# Reading an antibody interface with a putative pterin-4-alpha-carbinolamine dehydratase

The target, a putative pterin-4-alpha-carbinolamine dehydratase from Pseudomonadota: MMDTPLTQRRCHELHGAPDHLTQARVMELIGQLHPDWKLGPHGDAIVREFRFKKFHEGMMFANAVAWVAERENHHPELRLRYNSCAVHFRTHSVGGLSENDFICAAKIDALLAG

The starting antibody Fv: VH: QVQLQESGPGLVKPSETLSLTCTVSGFIDSRDALHWVRQAPGKGLEWLGVIMRRTILYYNTPFTSRLTISVDTSKNQFSLKLSSVTAADTAVYYCARGRDFLIEHWGQGTLVTVSS VL: EIVLTQSPDFQSVTPKEKVTITCRASQSVVWALHWYQQKPDQSPKLLIKHTDVLESGIPSRFSGSGSGTDFTLTINSLEAEDAATYYCQQGYSSTVTFGQGTKLEIK

Co-folded model of the target and the binder:
């Protein structure tokens, strides 16, 4: 079934354990993201580091990410450095990853495509 | 039902560019990851790089300055160019197809010898 | 770079024995660890993907296990046709790496 692209979906209200993604589903969804998205070491988060030449480019990117997060009501941890911004998604209420993590990641990927 | 076939010269002179083409059965689609891997005689597998989703490139670090991977979807082909070759680049070169960083199907390989 | 270290480098084995090959990663690759078989003068062939998922057409005597940094390929009852070199491969980072290989010979 397929398969509305992640960028066309909206984050939805989560109901705990039923929304916790299996390993197989995580691997399927991460394959729909930019390949720089990596699982965290415990498989309960996804992370992508975005690199920039200048600090203000990373700050502008972080603000765009914030807009996506507010619109979807699903928020990352951001780690902003001089020439990079790392975006971390996880879903504490399900104890790992939910579809919302992947929806937001895909929308963030789209920020740099155009 | 996936088949890959390497083609190109088997002998390349030192300092020249090694150029190989891989023809992929069926169509190259937007989910394909197209890899090049080599194996020096009697040695293990060494990954060279990948082109993903027709446009996204990752190269193994030692090859970043010498390696170019490209794709021609109209011909169902992708290519390897490795510049400034030496005897250390003598190997069997494999093209391969998969999803992301999982390699699923391998070509038969073609031996390229770098010799003066 | 994620270094994969296989053990053993070489093993001479008797048919019907259980064979275990290990792969240790220098950092966590979560589940992104794959196993390949390469027979003499042939291309590598995918055996197991994502740690423990058997590829279609691969005999059930092959299995994989592990997570994080420590992974195992098991051949439950070795057959003569299993004489080959086996490689692990991590697909976690944007730089693919292979283990150095484990060669199995009969006898």
């Amino acid at each position: 079934m397929m398969d509305t692209p992640l960028t066309q979906r909206r984050c939805h209200e989560l109901h705990g354990a039923p929304d916790h993604l299996t390993q197989a589903r995580v691997m399927e969804l991460i394959g729909q993201l930019h390949p720089d998205w990596k699982l965290g070491p415990h498989g309960d988060a996804i992370v992508r580091e975005f690199r920039f030449k200048k600090f203000h480019e990373g700050m502008m990117f972080a603000n765009a990410v914030a807009w996506v997060a507010e619109r979807e009501n699903h928020h990352p941890e951001l780690r902003l450095r001089y020439n990079s911004c790392a975006v971390h998604f996880r879903t504490h209420s399900v104890g790992g990853l939910s579809e919302n993590d992947f929806i937001c990641a895909a929308k963030i990927d789209a920020l740099l495509a155009g | 039902q996936v088949q890959l076939q390497e083609s190109g010269p088997g002998l390349v002179k030192p300092s020249e560019t090694l150029s190989l083409t891989c023809t992929v059965s069926g169509f190259i689609d937007s989910r394909d990851a197209l890899h090049w891997v080599r194996q020096a005689p009697g040695k293990g597998l060494e990954w060279l790089g990948v082109i993903m989703r027709r446009t996204i490139l990752y190269y193994n670090t030692p090859f970043t300055s010498r390696l170019t991977i490209s794709v021609d979807t109209s011909k169902n082909q992708f290519s390897l160019k490795l510049s400034s070759v030496t005897a250390a680049d003598t190997a069997v070169y494999y093209c391969a197809r998969g999803r992301d960083f999982l390699i699923e199907h391998w070509g038969q390989g073609t031996l390229v010898t770098v010799s003066s | 770079e994620i270094v994969l270290t296989q053990s053993p480098d070489f093993q001479s084995v008797t048919p019907k024995e259980k064979v275990t090959i290990t792969c240790r990663a220098s950092q966590s690759v979560v589940w992104a660890l794959h196993w390949y078989q390469q027979k003499p003068d042939q291309s590598p062939k995918l055996l197991i993907k994502h740690t423990d998922v058997l590829e279609s057409g691969i005999p059930s005597r092959f299995s994989g296990s592990g997570s994080g940094t420590d992974f195992t390929l098991t051949i439950n009852s070795l057959e003569a046709e299993d004489a080959a070199t086996y490689y692990c491969q991590q697909g976690y980072s944007s730089t693919v790496t292979f283990g150095q290989g484990t060669k199995l010979e009969i006898k």

The site covers a target helix, from Gln23 to Gln32, and the following loop region, from Leu33 to Gly43. Binder residues carry H: or L: for the heavy or light chain, target residues have no prefix, and numbering is sequential along each chain. All structures and binding effects here are computed, not measured.

Each variant is built on and compared with the reference, the best design so far, beginning with the starting Fv.

## 1. L:S93E and L:S94H

Problem: In CDR-L3, L:Ser93 grazes Lys38 and L:Ser94 hydrogen-bonds to it. In what direction, if any, would L:S93E with L:S94H move predicted binding?

Solution: Sharply downward. The variant has no reliable pose, so contacts cannot explain the loss. Placing an acid near a target lysine evidently guarantees nothing.

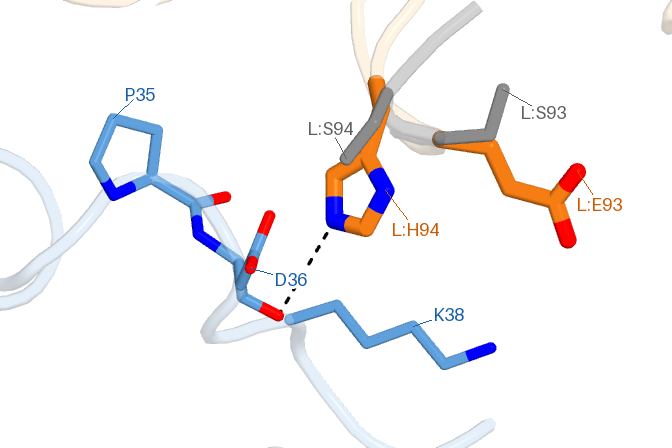
L:S93E and L:S94H near target Asp36 and Lys38, with old side chains gray, new ones orange and target residues blue. The close-ups each come from a single predicted structure, whose polar contacts are dashed; a bond that most other predictions lack is treated as absent in the text.

## 2. H:I56V and L:Y92R

Problem: H:Ile56 in CDR-H2 rests against His34 and Pro35. L:Tyr92 in CDR-L3 lies against Lys38 and Leu39 and hydrogen-bonds to both. What is the expected affinity change for H:I56V with L:Y92R?

Solution: A large decrease, with no dependable placement. Valine may leave a gap and arginine may repel Lys38, but their effects cannot be separated.

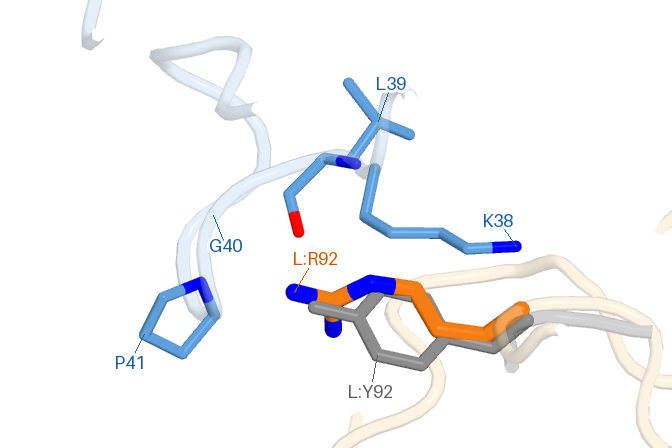
L:Y92R overlaid on the reference pose, beside target Lys38 and Leu39.

## 3. H:D100N

Problem: H:Asp100 in CDR-H3 only brushes Gly31. If we make H:D100N, do we lose predicted affinity?

Solution: No, we gain a great deal, and this variant becomes the reference. H:Asn100 hydrogen-bonds to the Leu33 backbone and sits against Pro35. Nearby, H:Arg99 gains contact with Gly31, while H:Arg53 leaves Pro35. Asparagine keeps aspartate's size but drops the charge and can donate a hydrogen bond, which probably suits the loop's backbone carbonyls.

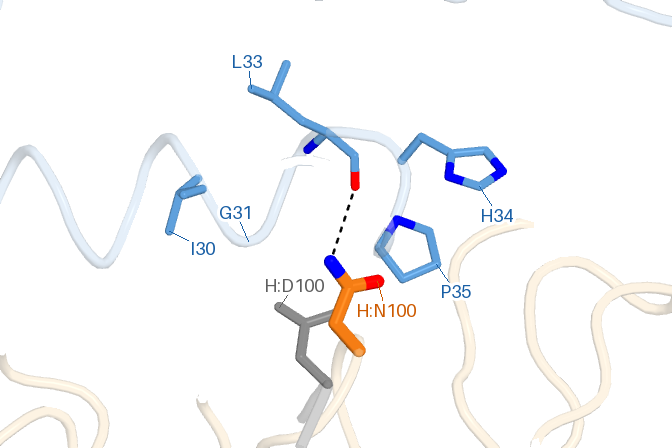
H:D100N beside target Gly31, Leu33 and Pro35.

## 4. H:R53W

Problem: H:Arg53 in CDR-H2 hydrogen-bonds to the Leu33 backbone. Would you expect H:R53W to destabilise the complex?

Solution: No, predicted stability stays about the same, and the reference is kept. H:Trp53 lies against Leu33 and His34, while H:Arg99 loses its Gly31 contact. The broad ring's packing may offset the lost hydrogen bond.

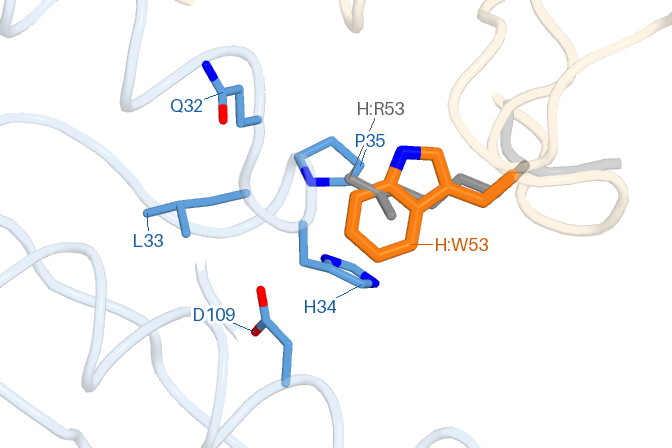
H:R53W beside target Gln32, Leu33 and His34.

## 5. H:I56E and L:T51F

Problem: H:Ile56 contacts His34 and Pro35, and L:Thr51 in CDR-L2 just reaches Gln23. True or false: relative to the reference, H:I56E with L:T51F is predicted to favor binding.

Solution: False; the pair strongly disfavors modelled binding, and no clear pose emerges. Burying a charge against Pro35 could be costly, as could the bulk of phenylalanine.

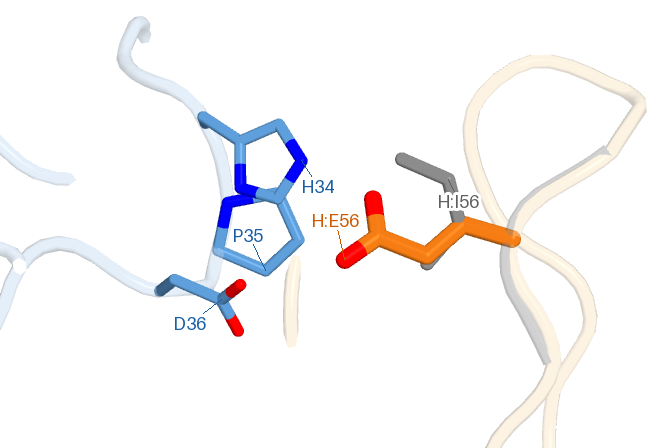
H:I56E overlaid on the reference pose, near target His34, Pro35 and Asp36.

## 6. H:R31F and L:Y92N

Problem: H:Arg31 in CDR-H1 makes no lasting target contact. L:Tyr92 hydrogen-bonds to Lys38 and Leu39 and leans on the latter. Which way, if any, would H:R31F with L:Y92N move predicted binding?

Solution: Far downward, leaving the pose uncertain. Losing the tyrosine ring against Leu39 is a plausible cause, though the heavy-chain replacement may contribute.

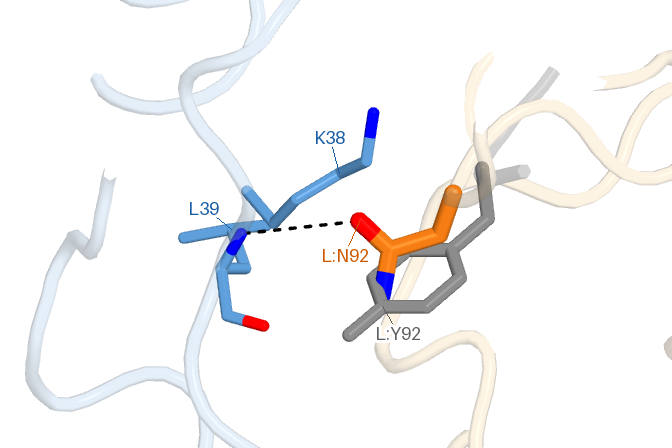
L:Y92N beside target Lys38 and Leu39.

## 7. H:N100E

Problem: H:Asn100 bonds to the Leu33 backbone and touches Pro35. What is the expected affinity change for H:N100E?

Solution: A large decrease. H:Glu100 touches Gly31 and Pro35 but lacks the hydrogen bond, and H:Arg99 slips from Gly31. Like the original aspartate, glutamate is negative and its side chain cannot donate to a carbonyl, which probably explains why both trail asparagine.

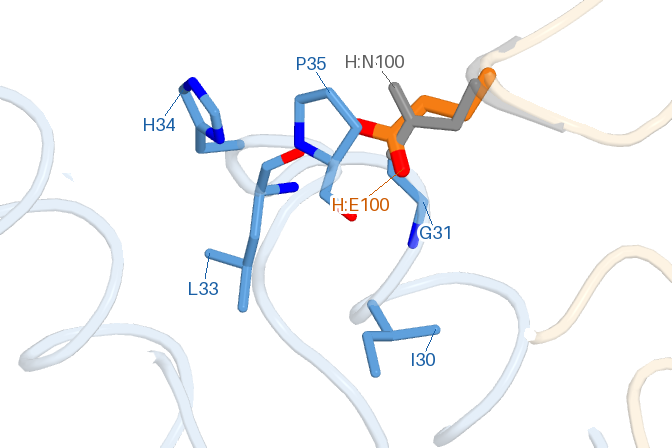
H:N100E beside target Gly31, Leu33 and Pro35.

## 8. H:Y58A and L:T51A

Problem: H:Tyr58 in CDR-H2 lies against Pro35 and hydrogen-bonds to Asp36, while L:Thr51 skims Gln23. If we make H:Y58A and L:T51A, do we lose predicted affinity?

Solution: Yes, it falls steeply, and the binder cannot be placed reliably. Alanine supplies neither the tyrosine's ring nor its hydroxyl, making H:Y58A the likelier culprit, although it is not tested alone.

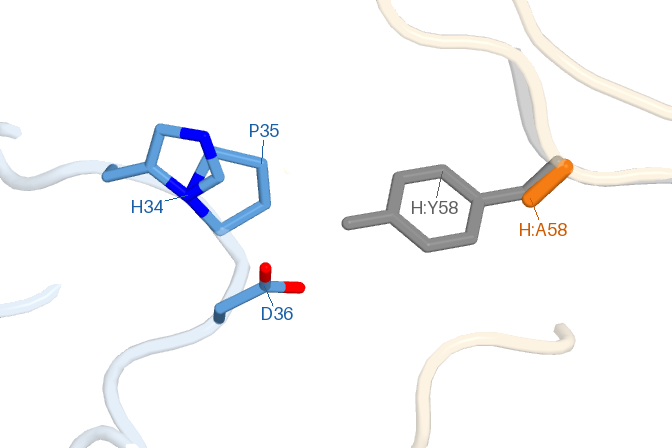
H:Y58A overlaid on the reference pose, near target Pro35 and Asp36.

## 9. H:R53D and H:I56V

Problem: H:Arg53 bonds to the Leu33 backbone, and H:Ile56 covers His34 and Pro35. Would you expect H:R53D with H:I56V to destabilise the complex?

Solution: Yes, the predicted destabilisation is large, with no trustworthy pose. The tryptophan variant suggests that arginine itself is dispensable, so the trouble may be aspartate's charge or short reach, valine's smaller surface, or both replacements.

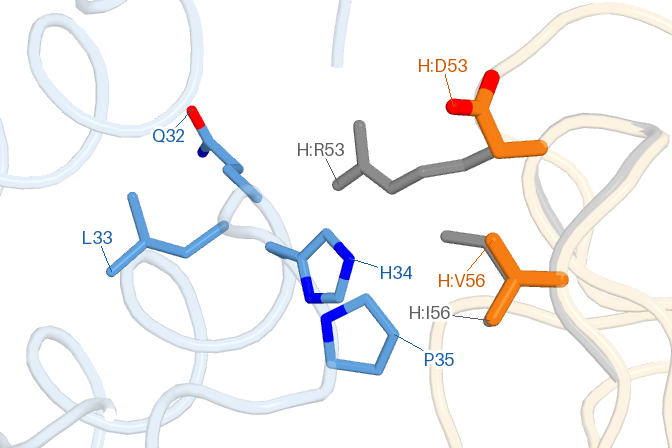
H:R53D and H:I56V overlaid on the reference pose, near target Leu33, His34 and Pro35.

## 10. H:M52Y and L:S94Q

Problem: H:Met52 in CDR-H2 presses on Pro35, and L:Ser94 hydrogen-bonds to Lys38. True or false: H:M52Y with L:S94Q is predicted to favor binding.

Solution: False; computed binding is much worse, and the pose is unresolved. A rigid ring may fit poorly where flexible methionine meets Pro35, but glutamine's share is unknown.

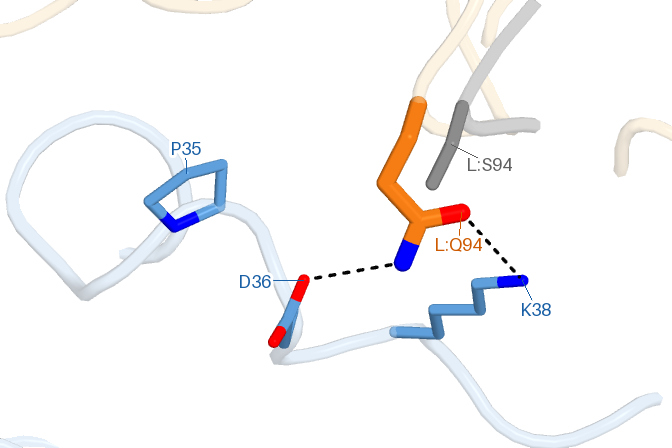
L:S94Q near target Asp36 and Lys38.

## 11. H:I56N and H:N100S

Problem: H:Ile56 touches His34 and Pro35, while H:Asn100 touches Pro35 and bonds to the Leu33 backbone. In what direction, if any, would H:I56N with H:N100S move predicted binding?

Solution: Steeply downward. H:Asn56 merely grazes His34, and H:Ser100 hardly reaches Gly31. H:Arg53 also loses its Leu33 bond, and H:Arg99 its Gly31 contact. Neither new side chain covers Pro35, so together they probably loosen the heavy chain's hold on this stretch.

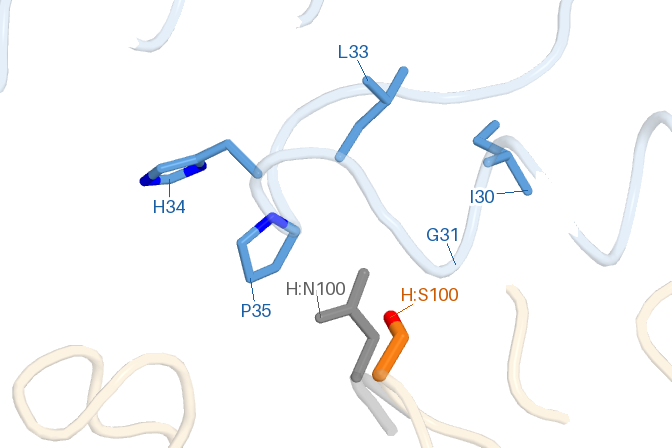
H:N100S beside target Gly31, Leu33 and Pro35.

## 12. L:H50L

Problem: L:His50 in CDR-L2 rests on Met27 in the target helix. What is the expected affinity change for L:H50L?

Solution: A large decrease, with no settled pose. Leucine looks like a natural partner for methionine, but hydrophobicity alone seems insufficient. Histidine's flat shape or polar nitrogens may matter.

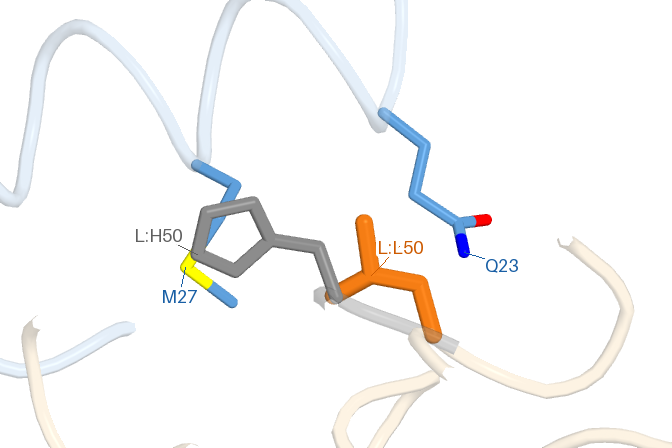
L:H50L beside target Gln23 and Met27.

## 13. L:H50Y

Problem: L:H50Y puts a different ring where L:His50 meets Met27. Do we lose predicted affinity?

Solution: Yes, a great deal, and no convincing pose remains. Taken with leucine, this suggests that the position needs histidine's particular combination of compact size and polarity.

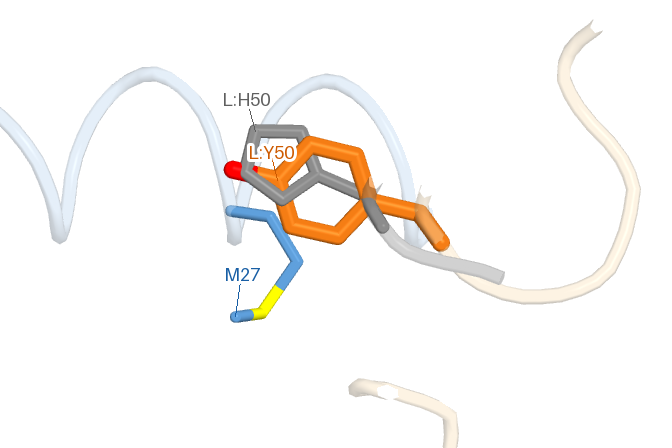
L:H50Y beside target Met27.

## 14. L:V30G

Problem: L:Val30 in CDR-L1 nestles against Leu39 and Pro41. Would you expect L:V30G to destabilise the complex?

Solution: Yes, it is predicted to do so severely, leaving the binder's placement uncertain. Glycine offers no side chain to this nonpolar patch and may also make the binder loop more flexible.

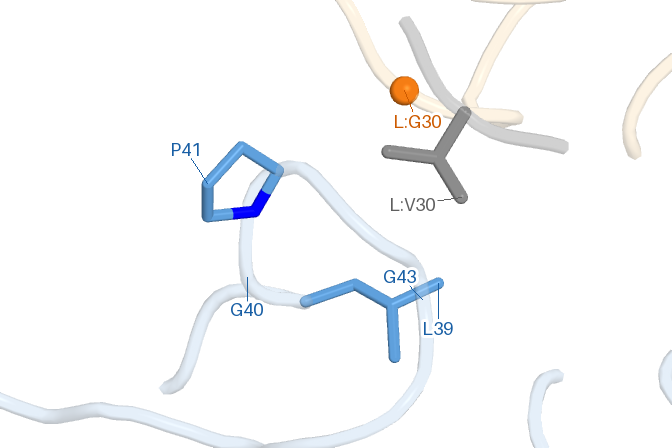
L:V30G beside target Leu39 and Pro41.

## 15. H:R99Y and L:S93Y

Problem: H:Arg99 in CDR-H3 lies against Gly31, and L:Ser93 brushes Lys38. True or false: H:R99Y with L:S93Y is predicted to favor binding.

Solution: False; modelled binding falls, though less than in the preceding variant. H:Tyr99 only skims Gly31, and L:Tyr93 finds no steady partner. The L:His50 backbone gains a hydrogen bond to Gln23, but H:Phe101 leaves Pro35 and the L:Tyr92 backbone loses its bond to Lys38. The added rings may displace neighbours while contributing little themselves.

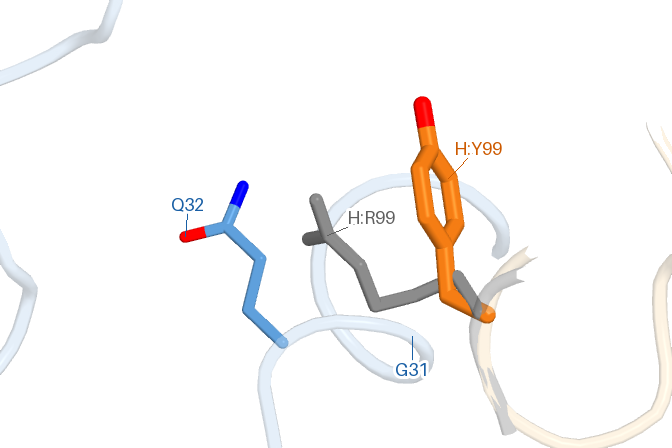
H:R99Y beside target Gly31 and Gln32.

## 16. H:F101P and L:Y92F

Problem: H:Phe101 in CDR-H3 sits against Pro35. L:Tyr92 touches Leu39 and hydrogen-bonds to its backbone and to Lys38. Which way, if any, would H:F101P with L:Y92F move predicted binding?

Solution: Far downward, without a reliable pose. Proline removes an aromatic ring and constrains the loop, while phenylalanine lacks the hydroxyl for the Leu39 bond. Either could account for the loss.

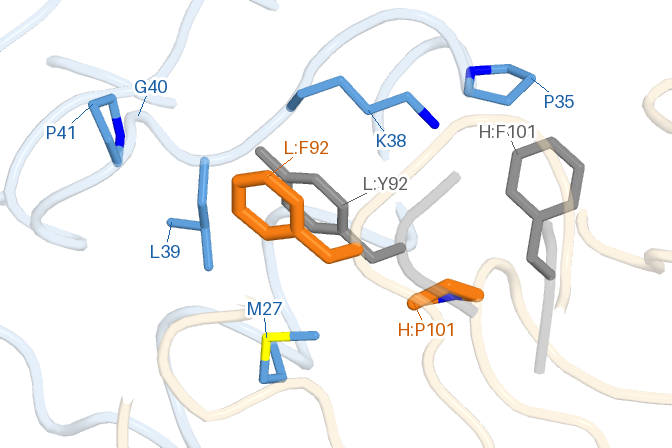
H:F101P and L:Y92F near target Pro35, Lys38 and Leu39.

## 17. H:F101Y and L:S94K

Problem: H:Phe101 contacts Pro35, and L:Ser94 hydrogen-bonds to Lys38. What is the expected affinity change for H:F101Y with L:S94K?

Solution: An increase, and both replacements enter the reference. H:Tyr101 stays against Pro35 and adds a hydrogen bond to its backbone. L:Lys94 gives up the Lys38 bond and only grazes Asp36. H:Tyr58 also leaves Pro35, and the L:Tyr92 backbone loses its Lys38 bond. The new hydroxyl may outweigh these losses, and lysine may feel some attraction to Asp36, but neither replacement can be credited alone.

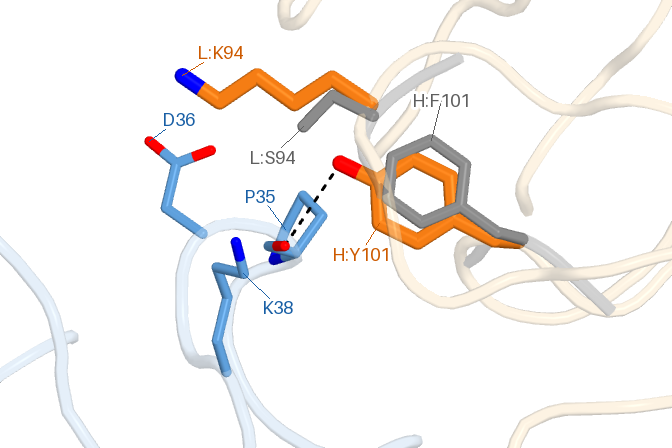
H:F101Y and L:S94K near target Pro35, Asp36 and Lys38.

## 18. H:I56F and H:R99K

Problem: H:Ile56 rests on His34 and Pro35, and H:Arg99 on Gly31. If we make H:I56F and H:R99K, do we lose predicted affinity?

Solution: Yes, it falls sharply, and no dependable pose is found. Phenylalanine may crowd the target loop, while lysine keeps arginine's charge but may not reproduce its packing.

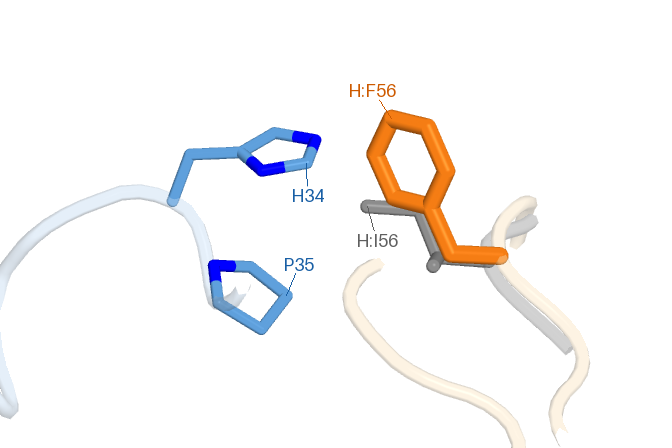
H:I56F overlaid on the reference pose, beside target His34 and Pro35.

## What this target wants from a binder

The best design carries H:D100N, H:F101Y and L:S94K. It has a confidently modelled interface and is predicted to bind far better than the start.

Its sequence: VH: QVQLQESGPGLVKPSETLSLTCTVSGFIDSRDALHWVRQAPGKGLEWLGVIMRRTILYYNTPFTSRLTISVDTSKNQFSLKLSSVTAADTAVYYCARGRNYLIEHWGQGTLVTVSS VL: EIVLTQSPDFQSVTPKEKVTITCRASQSVVWALHWYQQKPDQSPKLLIKHTDVLESGIPSRFSGSGSGTDFTLTINSLEAEDAATYYCQQGYSKTVTFGQGTKLEIK

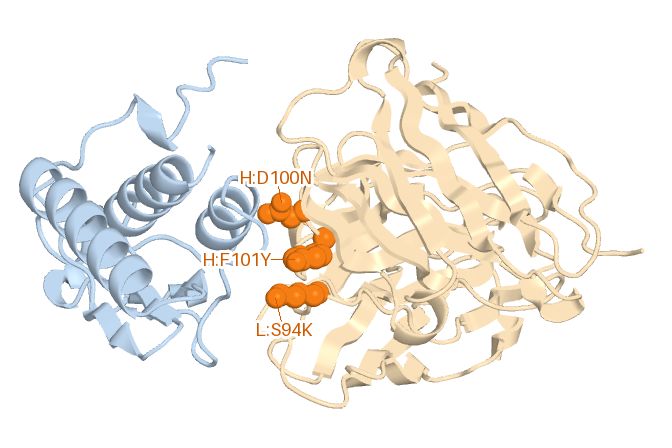
The final complex, with the target pale blue, the binder pale orange and side chains that differ from the start as orange spheres.

The predictions favor surrounding Pro35 with close-fitting side chains while hydrogen-bonding to the nearby target backbone. The clearest case is the neutral amide of H:Asn100, which bonds to Gly31 and Leu33 in the final model. H:Tyr101 supplies both a ring and a hydroxyl, H:Met52 and H:Ile56 add nonpolar packing, and H:Tyr58 bonds to Asp36. H:Arg99 rests on Gly31, while H:Arg53 can give way to tryptophan with little predicted change.

On the light chain, the predictions favor the compact, nonpolar L:Val30 against Leu39 and Pro41, and the small polar ring of L:His50 against Met27. L:Tyr92 combines packing with a bond to the Leu39 backbone. L:Trp31 spans the helix and loop and bonds to Gln23, though no variant tests it.

Single replacements argue against an acid in place of H:Asn100, glycine in place of L:Val30, and leucine or tyrosine in place of L:His50. Every variant that alters H:Met52, H:Ile56, H:Tyr58 or L:Tyr92 is also predicted to bind far worse, so keeping them is the safer choice, although that evidence comes only from paired replacements.